# Mutations in a computed minibinder for a TetR family regulator

## The surface covered by the binder

The binder covered a mixed surface on its target: helical stretches lined with small and nonpolar side chains, a loop beside them, and charged residues around the edges. The target was a TetR family transcriptional regulator from Eubacteriales, a member of a large family of DNA-binding proteins. The binder was a 65-residue helical minibinder.

Target sequence: MPNFTKLAIQQSFLRLLSQRPITKITVKDIVEDCGINRNSFYYHFQDLPQLLETVIIESADEIISRIPESFSLEEGLTTVLERLVENKRAIRNIWASPDRAFYEQNLMRVCNYVVSRYIACRSVDLLRTLPEEELALLVDFCQCELFGQVTNWLNQNMVYDIVAHVQALCRLFEGSIAQALEAAPMEA

Starting binder sequence: SDESPKEEVKRIFGVNPDSLDEEYARRMLEEYRRLKRLLGGNPRLIEELRRRVKRRFEEELRRRA

Predicted starting complex, target first:
């Protein structure tokens, strides 16, 4: 059975973080919001910074768990982006804070997961041996591009439809990624 | 090493490699190892990769049957 108290604390924190900056949230606010005592909070978390780090890490893991096995780049990206849109108010408050850097690390982890999964599966399907250095460059290029699209959206106050934006980019460039992999020698 | 490519395929992927081409097995194993390094030790991704490679071996065995 999942720990209901730990989940309640996390959900309360996300709810409050959607309403105001992290500097305006206290342990007292959280325990009152979810109807527990302070000792119950400290049983699960040392402090608010640890709670925030846990929520960021587990949110990234949850996004990854939702990515369909289809291995379509567009479907994987859509899954990630829709989850970010669902949490955009909380993300805005993290992005405006010193905790941005920790969020960026986990965003890059998600970007790397989606891109690496796609490229690995395409490489297996094509049985093409791109030189290891070029394969790493392709992954780096794609993950940095995705990371940049998301962070640019965040820096522009999330005012445009990032899902549609990235879907259009996928349609323009997915063929080019596949073509790069197909150019690798069939026989090494 | 004492282990042949076909023996390694059987060990990692659990497929019967008897009718598998030796060079095909060697190439796919090399690709599998390279992609594992790319995935950076992420257990979920590595298991997904293993299942995908297993599927490719099964398809190859069916084609040669």
């Amino acid at each position: 059975m999942p720990n209901f108290t730990k989940l309640a604390i996390q959900q309360s924190f996300l709810r409050l973080l959607s309403q105001r900056p992290i500097t305006k949230i206290t342990v007292k606010d959280i325990v009152e919001d979810c109807g527990i005592n302070r000792n119950s909070f400290y049983y699960h978390f040392q402090d608010l910074p640890q709670l925030l780090e846990t929520v960021i890490i587990e949110s990234a893991d949850e996004i990854i768990s939702r990515i369909p096995e289809s291995f379509s780049l567009e479907e994987g990206l859509t899954t990630v982006l829709e989850r970010l849109v669902e949490n955009k108010r909380a993300i805005r408050n993290i992005w405006a804070s010193p905790d941005r850097a920790f969020y960026e690390q986990n965003l890059m982890r998600v970007c790397n997961y989606v891109v690496s999964r796609y490229i690995a599966c395409r490489s297996v399907d094509l049985l093409r041996t791109l030189p290891e250095e070029e394969l790493a460059l392709l992954v780096d290029f794609c993950q940095c591009e995705l990371f940049g699209q998301v962070t640019n959206w965040l820096n522009q106050n999330m005012v445009y439809d990032i899902v549609a934006h990235v879907q259009a980019l996928c349609r323009l460039f997915e063929g080019s990624i596949a073509q790069a992999l197909e150019a690798a020698p069939m026989e090494a | 090493s004492d282990e042949s490519p076909k023996e390694e395929v059987k060990r990692i992927f659990g497929v019967n490699p008897d009718s598998l081409d030796e060079e095909y097995a060697r190439r796919m194993l090399e690709e599998y190892r390279r992609l594992k390094r790319l995935l950076g030790g992420n257990p979920r991704l590595i298991e997904e990769l293993r299942r995908r490679v297993k599927r490719r071996f099964e398809e190859e065995l069916r084609r040669r049957a």

On the target, Ala120, Ser123 and Val124 lay on helices, with Leu127 to Pro131 in the neighbouring loop. Tyr113, Ser116 and Arg117 lay to one side, and Leu135 and Val139 to another. Glu69, Asp125 and Glu132 supplied negative charge. The binder met this surface with its helices 2 and 3. Among its starting contacts, Leu35 packed against Ala120 and Ser123, Leu45 against Tyr113 and Arg117, and Arg52 and Arg56 lay near Val124 and Asp125.

Structures and effects alike were computed, not measured: each effect came from comparing how a structure prediction model rated the interfaces. "The parent sequence" below means the best design so far.

## Step 1: valine in place of Ala25

Following the mutation to valine in place of Ala25, the target was predicted to be bound about as well as by the parent sequence, which was kept. Ala25, on helix 2, had no steady contact with the target, and neither did the valine. The added bulk probably had nothing on the target to act on.

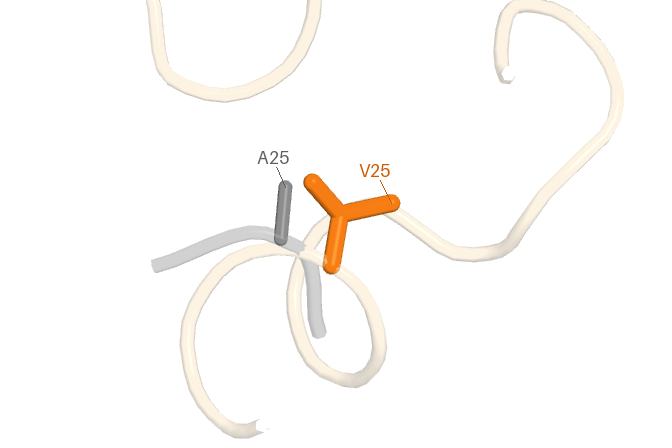
Close-up of valine (orange) in place of Ala25 (gray), with no target residue, which would be blue, close enough to be drawn. Each close-up shows one of several predicted models, with close polar atoms joined by dashes; a bond that most other predictions lack is treated as absent in the text.

## Step 2: threonine in place of Glu31

Predicted binding after threonine in place of Glu31 was stronger, and the mutation entered the parent sequence. On helix 2, Glu31 had only brushed the target's Ser123, Arg128 and Thr129. Threonine packed against Val124, and the binder's Arg52 gained a contact with the target's Phe71. A small, uncharged side chain probably suited Val124 better than a charged one.

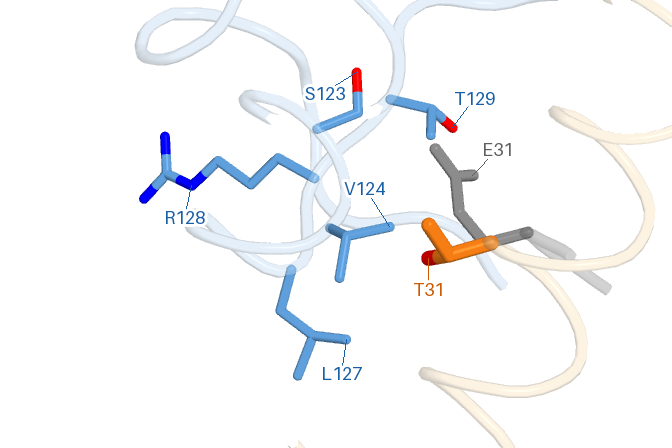
Close-up of threonine in place of Glu31, with target residues Ser123, Val124, Leu127, Arg128 and Thr129.

## Step 3: glutamate in place of Val53

Per the model, glutamate in place of Val53 probably lowered affinity for the target by a wide margin, so the parent sequence stood. Val53, on helix 3, had packed against the target's Val124. The glutamate could not be placed with confidence. The likely reason is that a charged side chain is a poor match for a nonpolar valine.

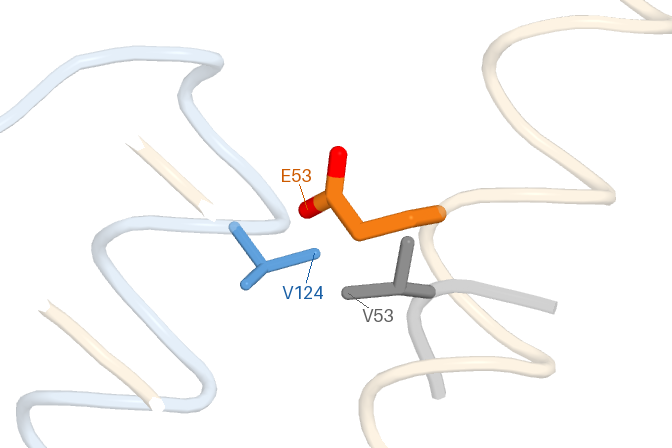
Close-up of glutamate in place of Val53, with target residue Val124.

## Step 4: asparagine in place of Leu35

The variant with asparagine in place of Leu35, modelled in complex with the target, was seemingly a stronger binder, and it became the parent sequence. Leu35, on helix 2, had touched Ala120 and Ser123 of the target; asparagine kept only Ala120. Elsewhere on the binder, Leu38 gained Ser116 and Leu49 gained Ala120, while Asn42 lost Tyr113 and Arg44 lost Ile64 and Ser65. These mixed changes do not clearly explain the gain.

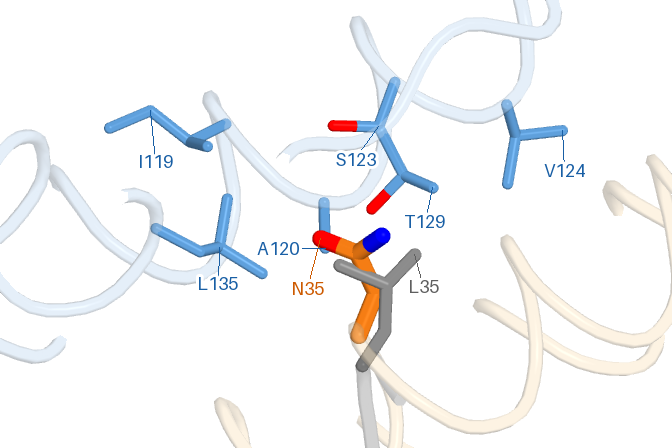
Close-up of asparagine in place of Leu35, with target residues Ile119, Ala120, Ser123, Val124, Thr129 and Leu135.

## Step 5: aspartate in place of Asn35

Introducing aspartate in place of Asn35 into the binder decreased its predicted affinity for the target, and the parent sequence was unchanged. Aspartate still packed against the target's Ala120 and gained a hydrogen bond to Ser123, but the binder's Leu49 lost its contact with Ala120. The new negative charge, with no positive partner among its contacts, may have cost more than the hydrogen bond returned.

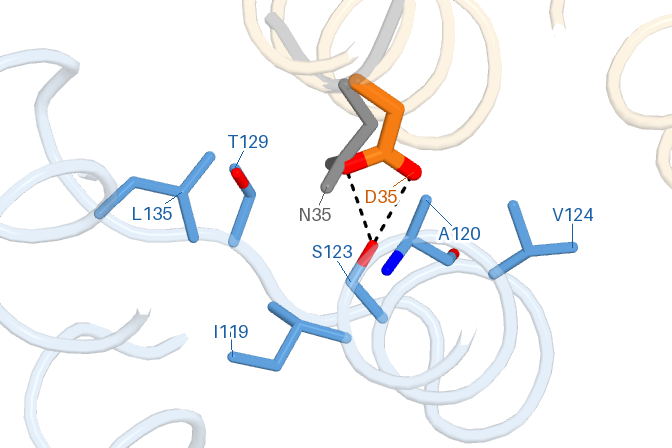
Close-up of aspartate in place of Asn35, with target residues Ile119, Ala120, Ser123, Val124, Thr129 and Leu135.

## Step 6: arginine in place of Leu45

Arginine in place of Leu45, applied to this binder, was predicted to yield a far looser binder of the target, and the parent sequence was kept. Leu45, on helix 3, had packed against the target's Tyr113 and Arg117. Arginine held on to Tyr113 and formed a hydrogen bond to Asn112, but lost Arg117. Placing a positive charge in a site beside Arg117 was probably unfavorable.

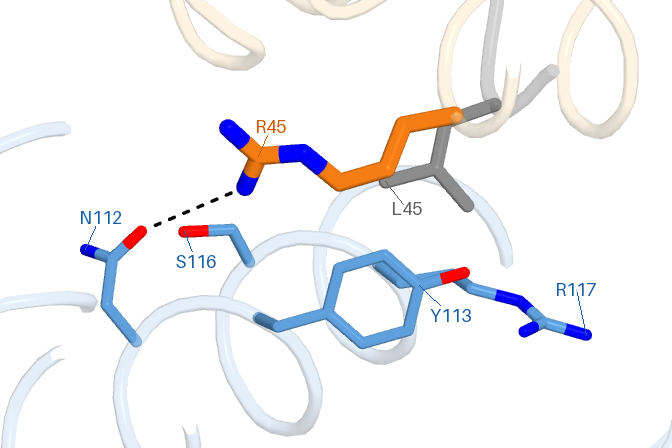
Close-up of arginine in place of Leu45, with target residues Asn112, Tyr113, Ser116 and Arg117.

## Step 7: lysine in place of Arg27

Following the mutation to lysine in place of Arg27, the target was predicted to be bound about as well as by the parent sequence, which did not change. Arg27, on helix 2, had packed against the target's Leu127 and Met186 and formed a hydrogen bond to the backbone of Leu127, with the like charge of Arg128 nearby. Lysine kept the packing but not the hydrogen bond. Its similar length and charge probably made it a fair substitute.

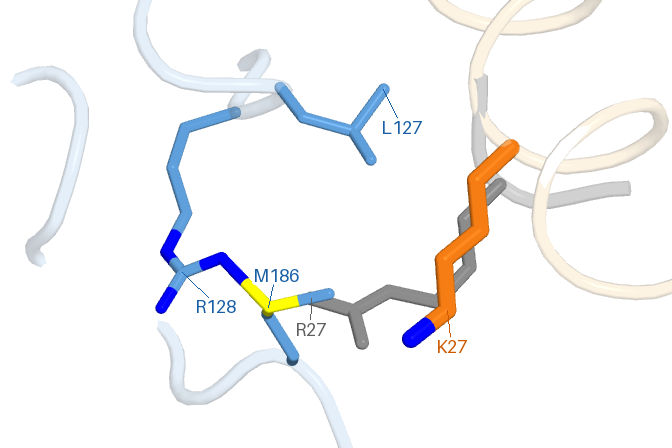
Close-up of lysine in place of Arg27, with target residues Leu127, Arg128 and Met186.

## Step 8: leucine in place of Glu30, valine in place of Thr31, arginine in place of Ile46 and lysine in place of Arg52

Predicted binding after these four mutations together was stronger, and all four entered the parent sequence. On helix 2, Glu30 had hardly met the target's Thr129, whereas leucine packed against Thr129 and Met186. Valine at position 31 kept the threonine's contacts with Ser123, Val124 and Thr129 and added Leu127 and Arg128. On helix 3, position 46 had no steady contact before or after, and lysine at position 52 kept the packing on Cys121 and Val124 and the salt bridge with Asp125. The binder's Arg56 gained Val124, while Leu38 lost Ser116 and Leu49 lost Ala120. The wider nonpolar contact at positions 30 and 31 may have helped, but this step cannot divide the credit.

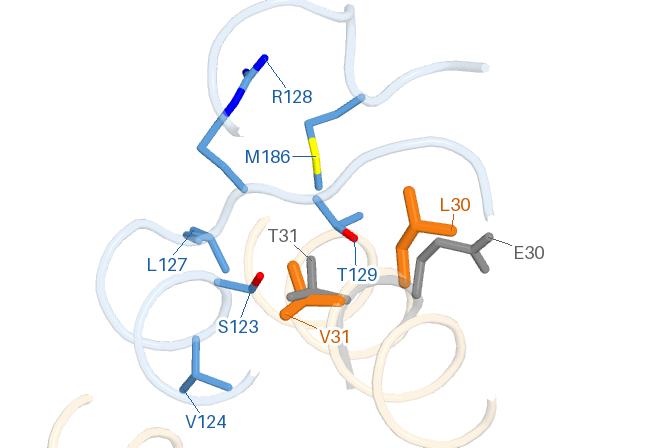
Close-up of valine in place of Thr31 and leucine in place of Glu30, with target residues Ser123, Val124, Leu127, Arg128, Thr129 and Met186.

## Step 9: alanine in place of Val31

Per the model, alanine in place of Val31 probably lowered affinity for the target, and the parent sequence stood. Valine had packed against the target's Ser123, Val124, Leu127, Arg128 and Thr129; alanine made only slight contact with Ser123, Arg128 and Thr129. The binder's Asn35 gained a hydrogen bond to Ser123, and Leu49 regained Ala120, yet the prediction still fell. Alanine was probably too small to fill the space.

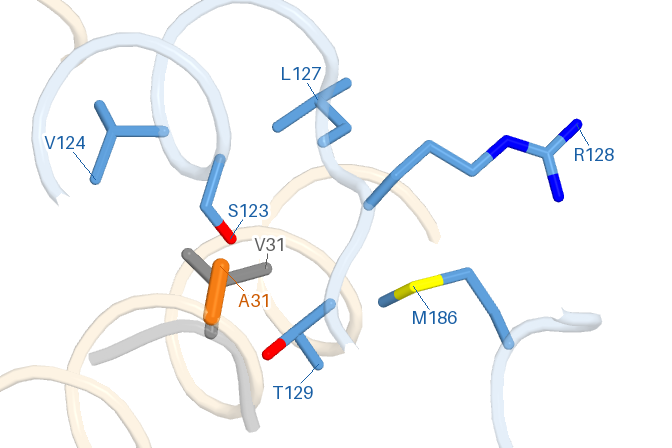
Close-up of alanine in place of Val31, with target residues Ser123, Val124, Leu127, Arg128, Thr129 and Met186.

## Step 10: lysine in place of Glu48

The variant with lysine in place of Glu48, modelled in complex with the target, was seemingly a weaker binder, and the parent sequence was retained. Glu48, on helix 3, had packed against the target's Arg117 and formed a salt bridge with it, despite the like charge of Glu69 nearby. Lysine reversed the arrangement, pairing with Glu69 but sitting near Arg117. The exchange probably gave up the more valuable charge pair.

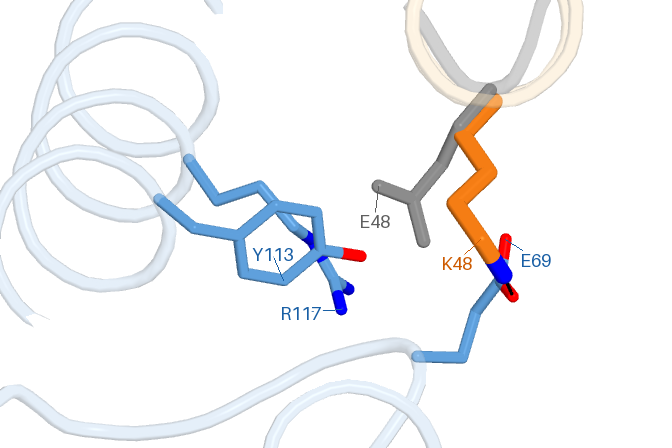
Close-up of lysine in place of Glu48, with target residues Glu69, Tyr113 and Arg117.

## Step 11: glutamate in place of Arg56

Introducing glutamate in place of Arg56 into the binder greatly decreased its predicted affinity for the target, and the parent sequence was unchanged. Arg56, on helix 3, had packed against the target's Val124, formed a hydrogen bond to that residue's backbone and made a salt bridge with Asp125. The glutamate had no confident placement. Its negative charge would be expected to repel Asp125.

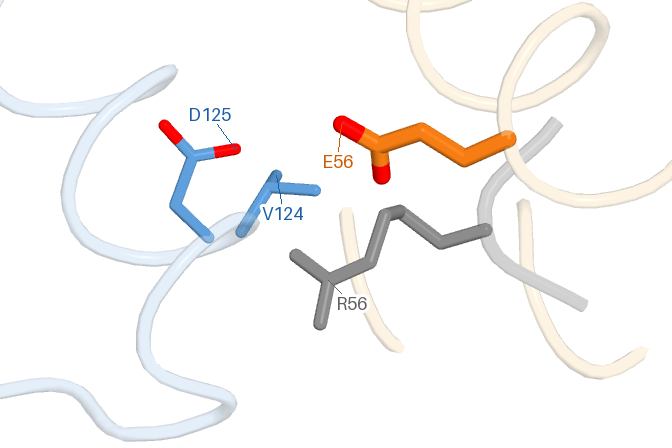
Close-up of glutamate in place of Arg56, with target residues Val124 and Asp125.

## Step 12: phenylalanine in place of Leu30

Phenylalanine in place of Leu30, applied to this binder, was predicted to yield a binder of the target roughly equivalent to the parent sequence, which was kept. Both side chains packed against the target's Thr129 and Met186. Around them, the binder's Arg34 gained Glu132 and Leu135 but lost Leu130, Asn35 gained a hydrogen bond to Thr129, and Arg27 lost its hydrogen bond to the backbone of Leu127. Either nonpolar side chain probably served this site.

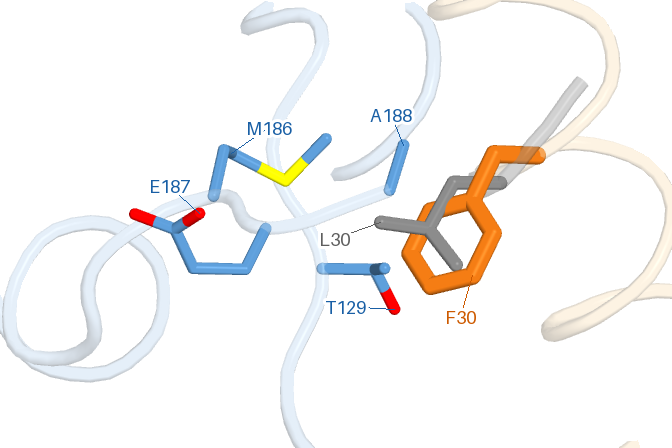
Close-up of phenylalanine in place of Leu30, with target residues Thr129, Met186, Glu187 and Ala188.

## Step 13: isoleucine in place of Asn42

Following the mutation to isoleucine in place of Asn42, the target was predicted to be bound about as well as by the parent sequence, which did not change. Asn42, in a binder loop, had been only marginally in touch with the target's Tyr113. Isoleucine packed against it, and the binder's Arg44 gained hydrogen bonds to Tyr113 and to the backbone of Ile64. The contacts do not show why these additions brought no gain.

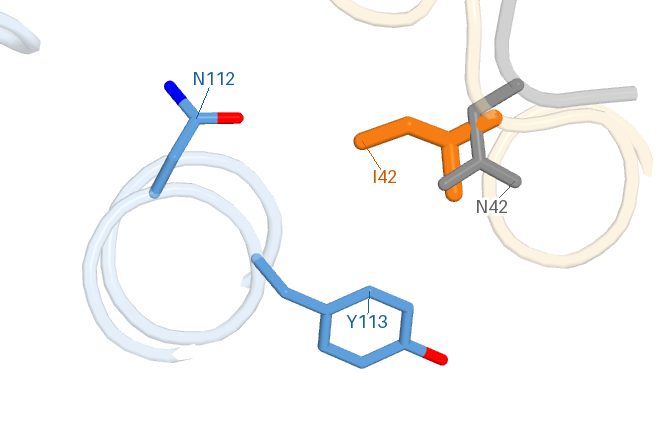
Close-up of isoleucine in place of Asn42, with target residues Asn112 and Tyr113.

## Step 14: tyrosine in place of Leu49

Predicted binding after tyrosine in place of Leu49 was far weaker, and the parent sequence stood. Leu49, on helix 3, had sat lightly against the target's Ala120 and Val124. Tyrosine packed against both, but the binder's Glu48 lost its packing on Arg117 and Val53 lost Val124. The larger side chain probably crowded a tight site and disturbed its neighbours.

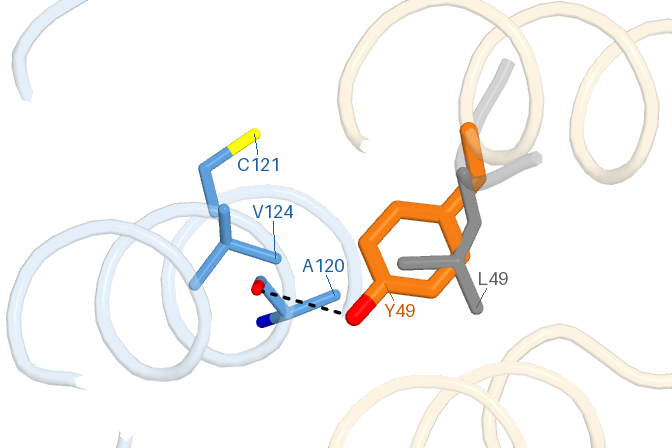
Close-up of tyrosine in place of Leu49, with target residues Ala120, Cys121 and Val124.

## Step 15: alanine in place of Arg27, leucine in place of Asn35, arginine in place of Lys52 and phenylalanine in place of Val53

Per the model, these four mutations together probably lowered affinity for the target by a wide margin, and the parent sequence was kept. The whole binder shifted on the target. Alanine at position 27 kept only Leu127, and leucine at position 35 moved to Tyr113, Ser116 and Arg117. Arginine at position 52 left Asp125 for Glu69 and Arg117, the latter a like charge, and phenylalanine at position 53 had no steady contact. The binder's Met28, Leu30 and Val31 also lost contacts. Lost packing and charge pairing may both have contributed, but no single mutation can be blamed.

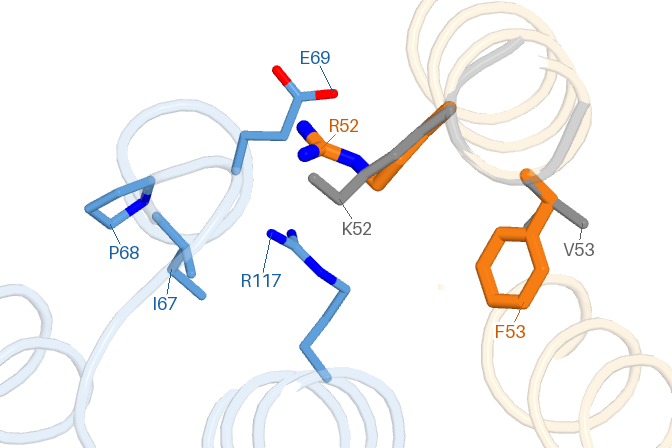
Close-up of arginine in place of Lys52 and phenylalanine in place of Val53, with the old binder laid onto the new pose and target residues Ile67, Pro68, Glu69 and Arg117.

## The best design

The overall best was the parent sequence established in step 8, predicted to bind far better than the starting design. It differed from the start by leucine at position 30, valine at 31, asparagine at 35, arginine at 46 and lysine at 52.

Final binder sequence: SDESPKEEVKRIFGVNPDSLDEEYARRMLLVYRRNKRLLGGNPRLREELRRKVKRRFEEELRRRA

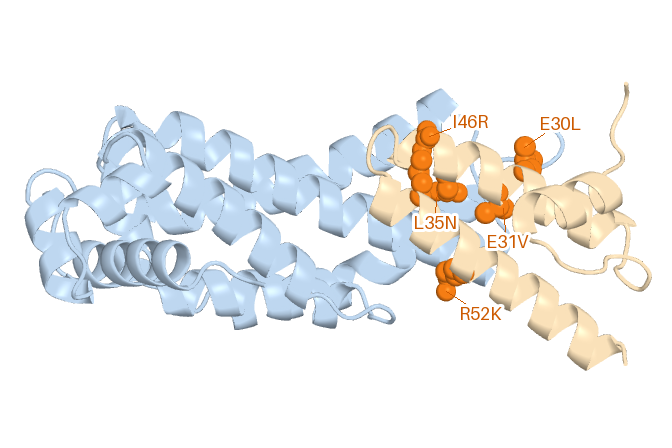
The whole final complex, with the target in pale blue, the binder in pale orange and the side chains that differ from the start as orange spheres.

## What this target wants from a binder

The predictions favored a medium-sized nonpolar side chain at position 31, facing the target's Val124 and Leu127. Threonine improved on glutamate and alanine fell short of valine, though valine's advantage over threonine was seen only in a combination. At position 30, leucine and phenylalanine did about equally well; leucine's gain over glutamate also came in company.

On helix 3, the predictions favored leucine at position 45 and valine at 53, with charge avoided at both. Leucine was also favored over tyrosine at position 49, where more contact came with a much poorer prediction. At position 35, asparagine was favored over both leucine and aspartate, for reasons the contacts leave unclear.

Charges needed to match their surroundings: glutamate at position 48 for the target's Arg117, and arginine at 56 for Asp125. Lysine at position 52 also paired with Asp125, but its advantage over arginine was never isolated. Position 27 accepted arginine or lysine, while alanine was tried only in a failed combination.

Positions 25 and 42 tolerated change without predicted benefit. Arg37 and Arg51, which paired with the target's Glu132 and Glu69 in the final model, were never varied, so their importance remains an expectation. Overall, the predictions favored fitted nonpolar packing around Val124 and well-matched charges at its edges, over simply adding bulk or contacts.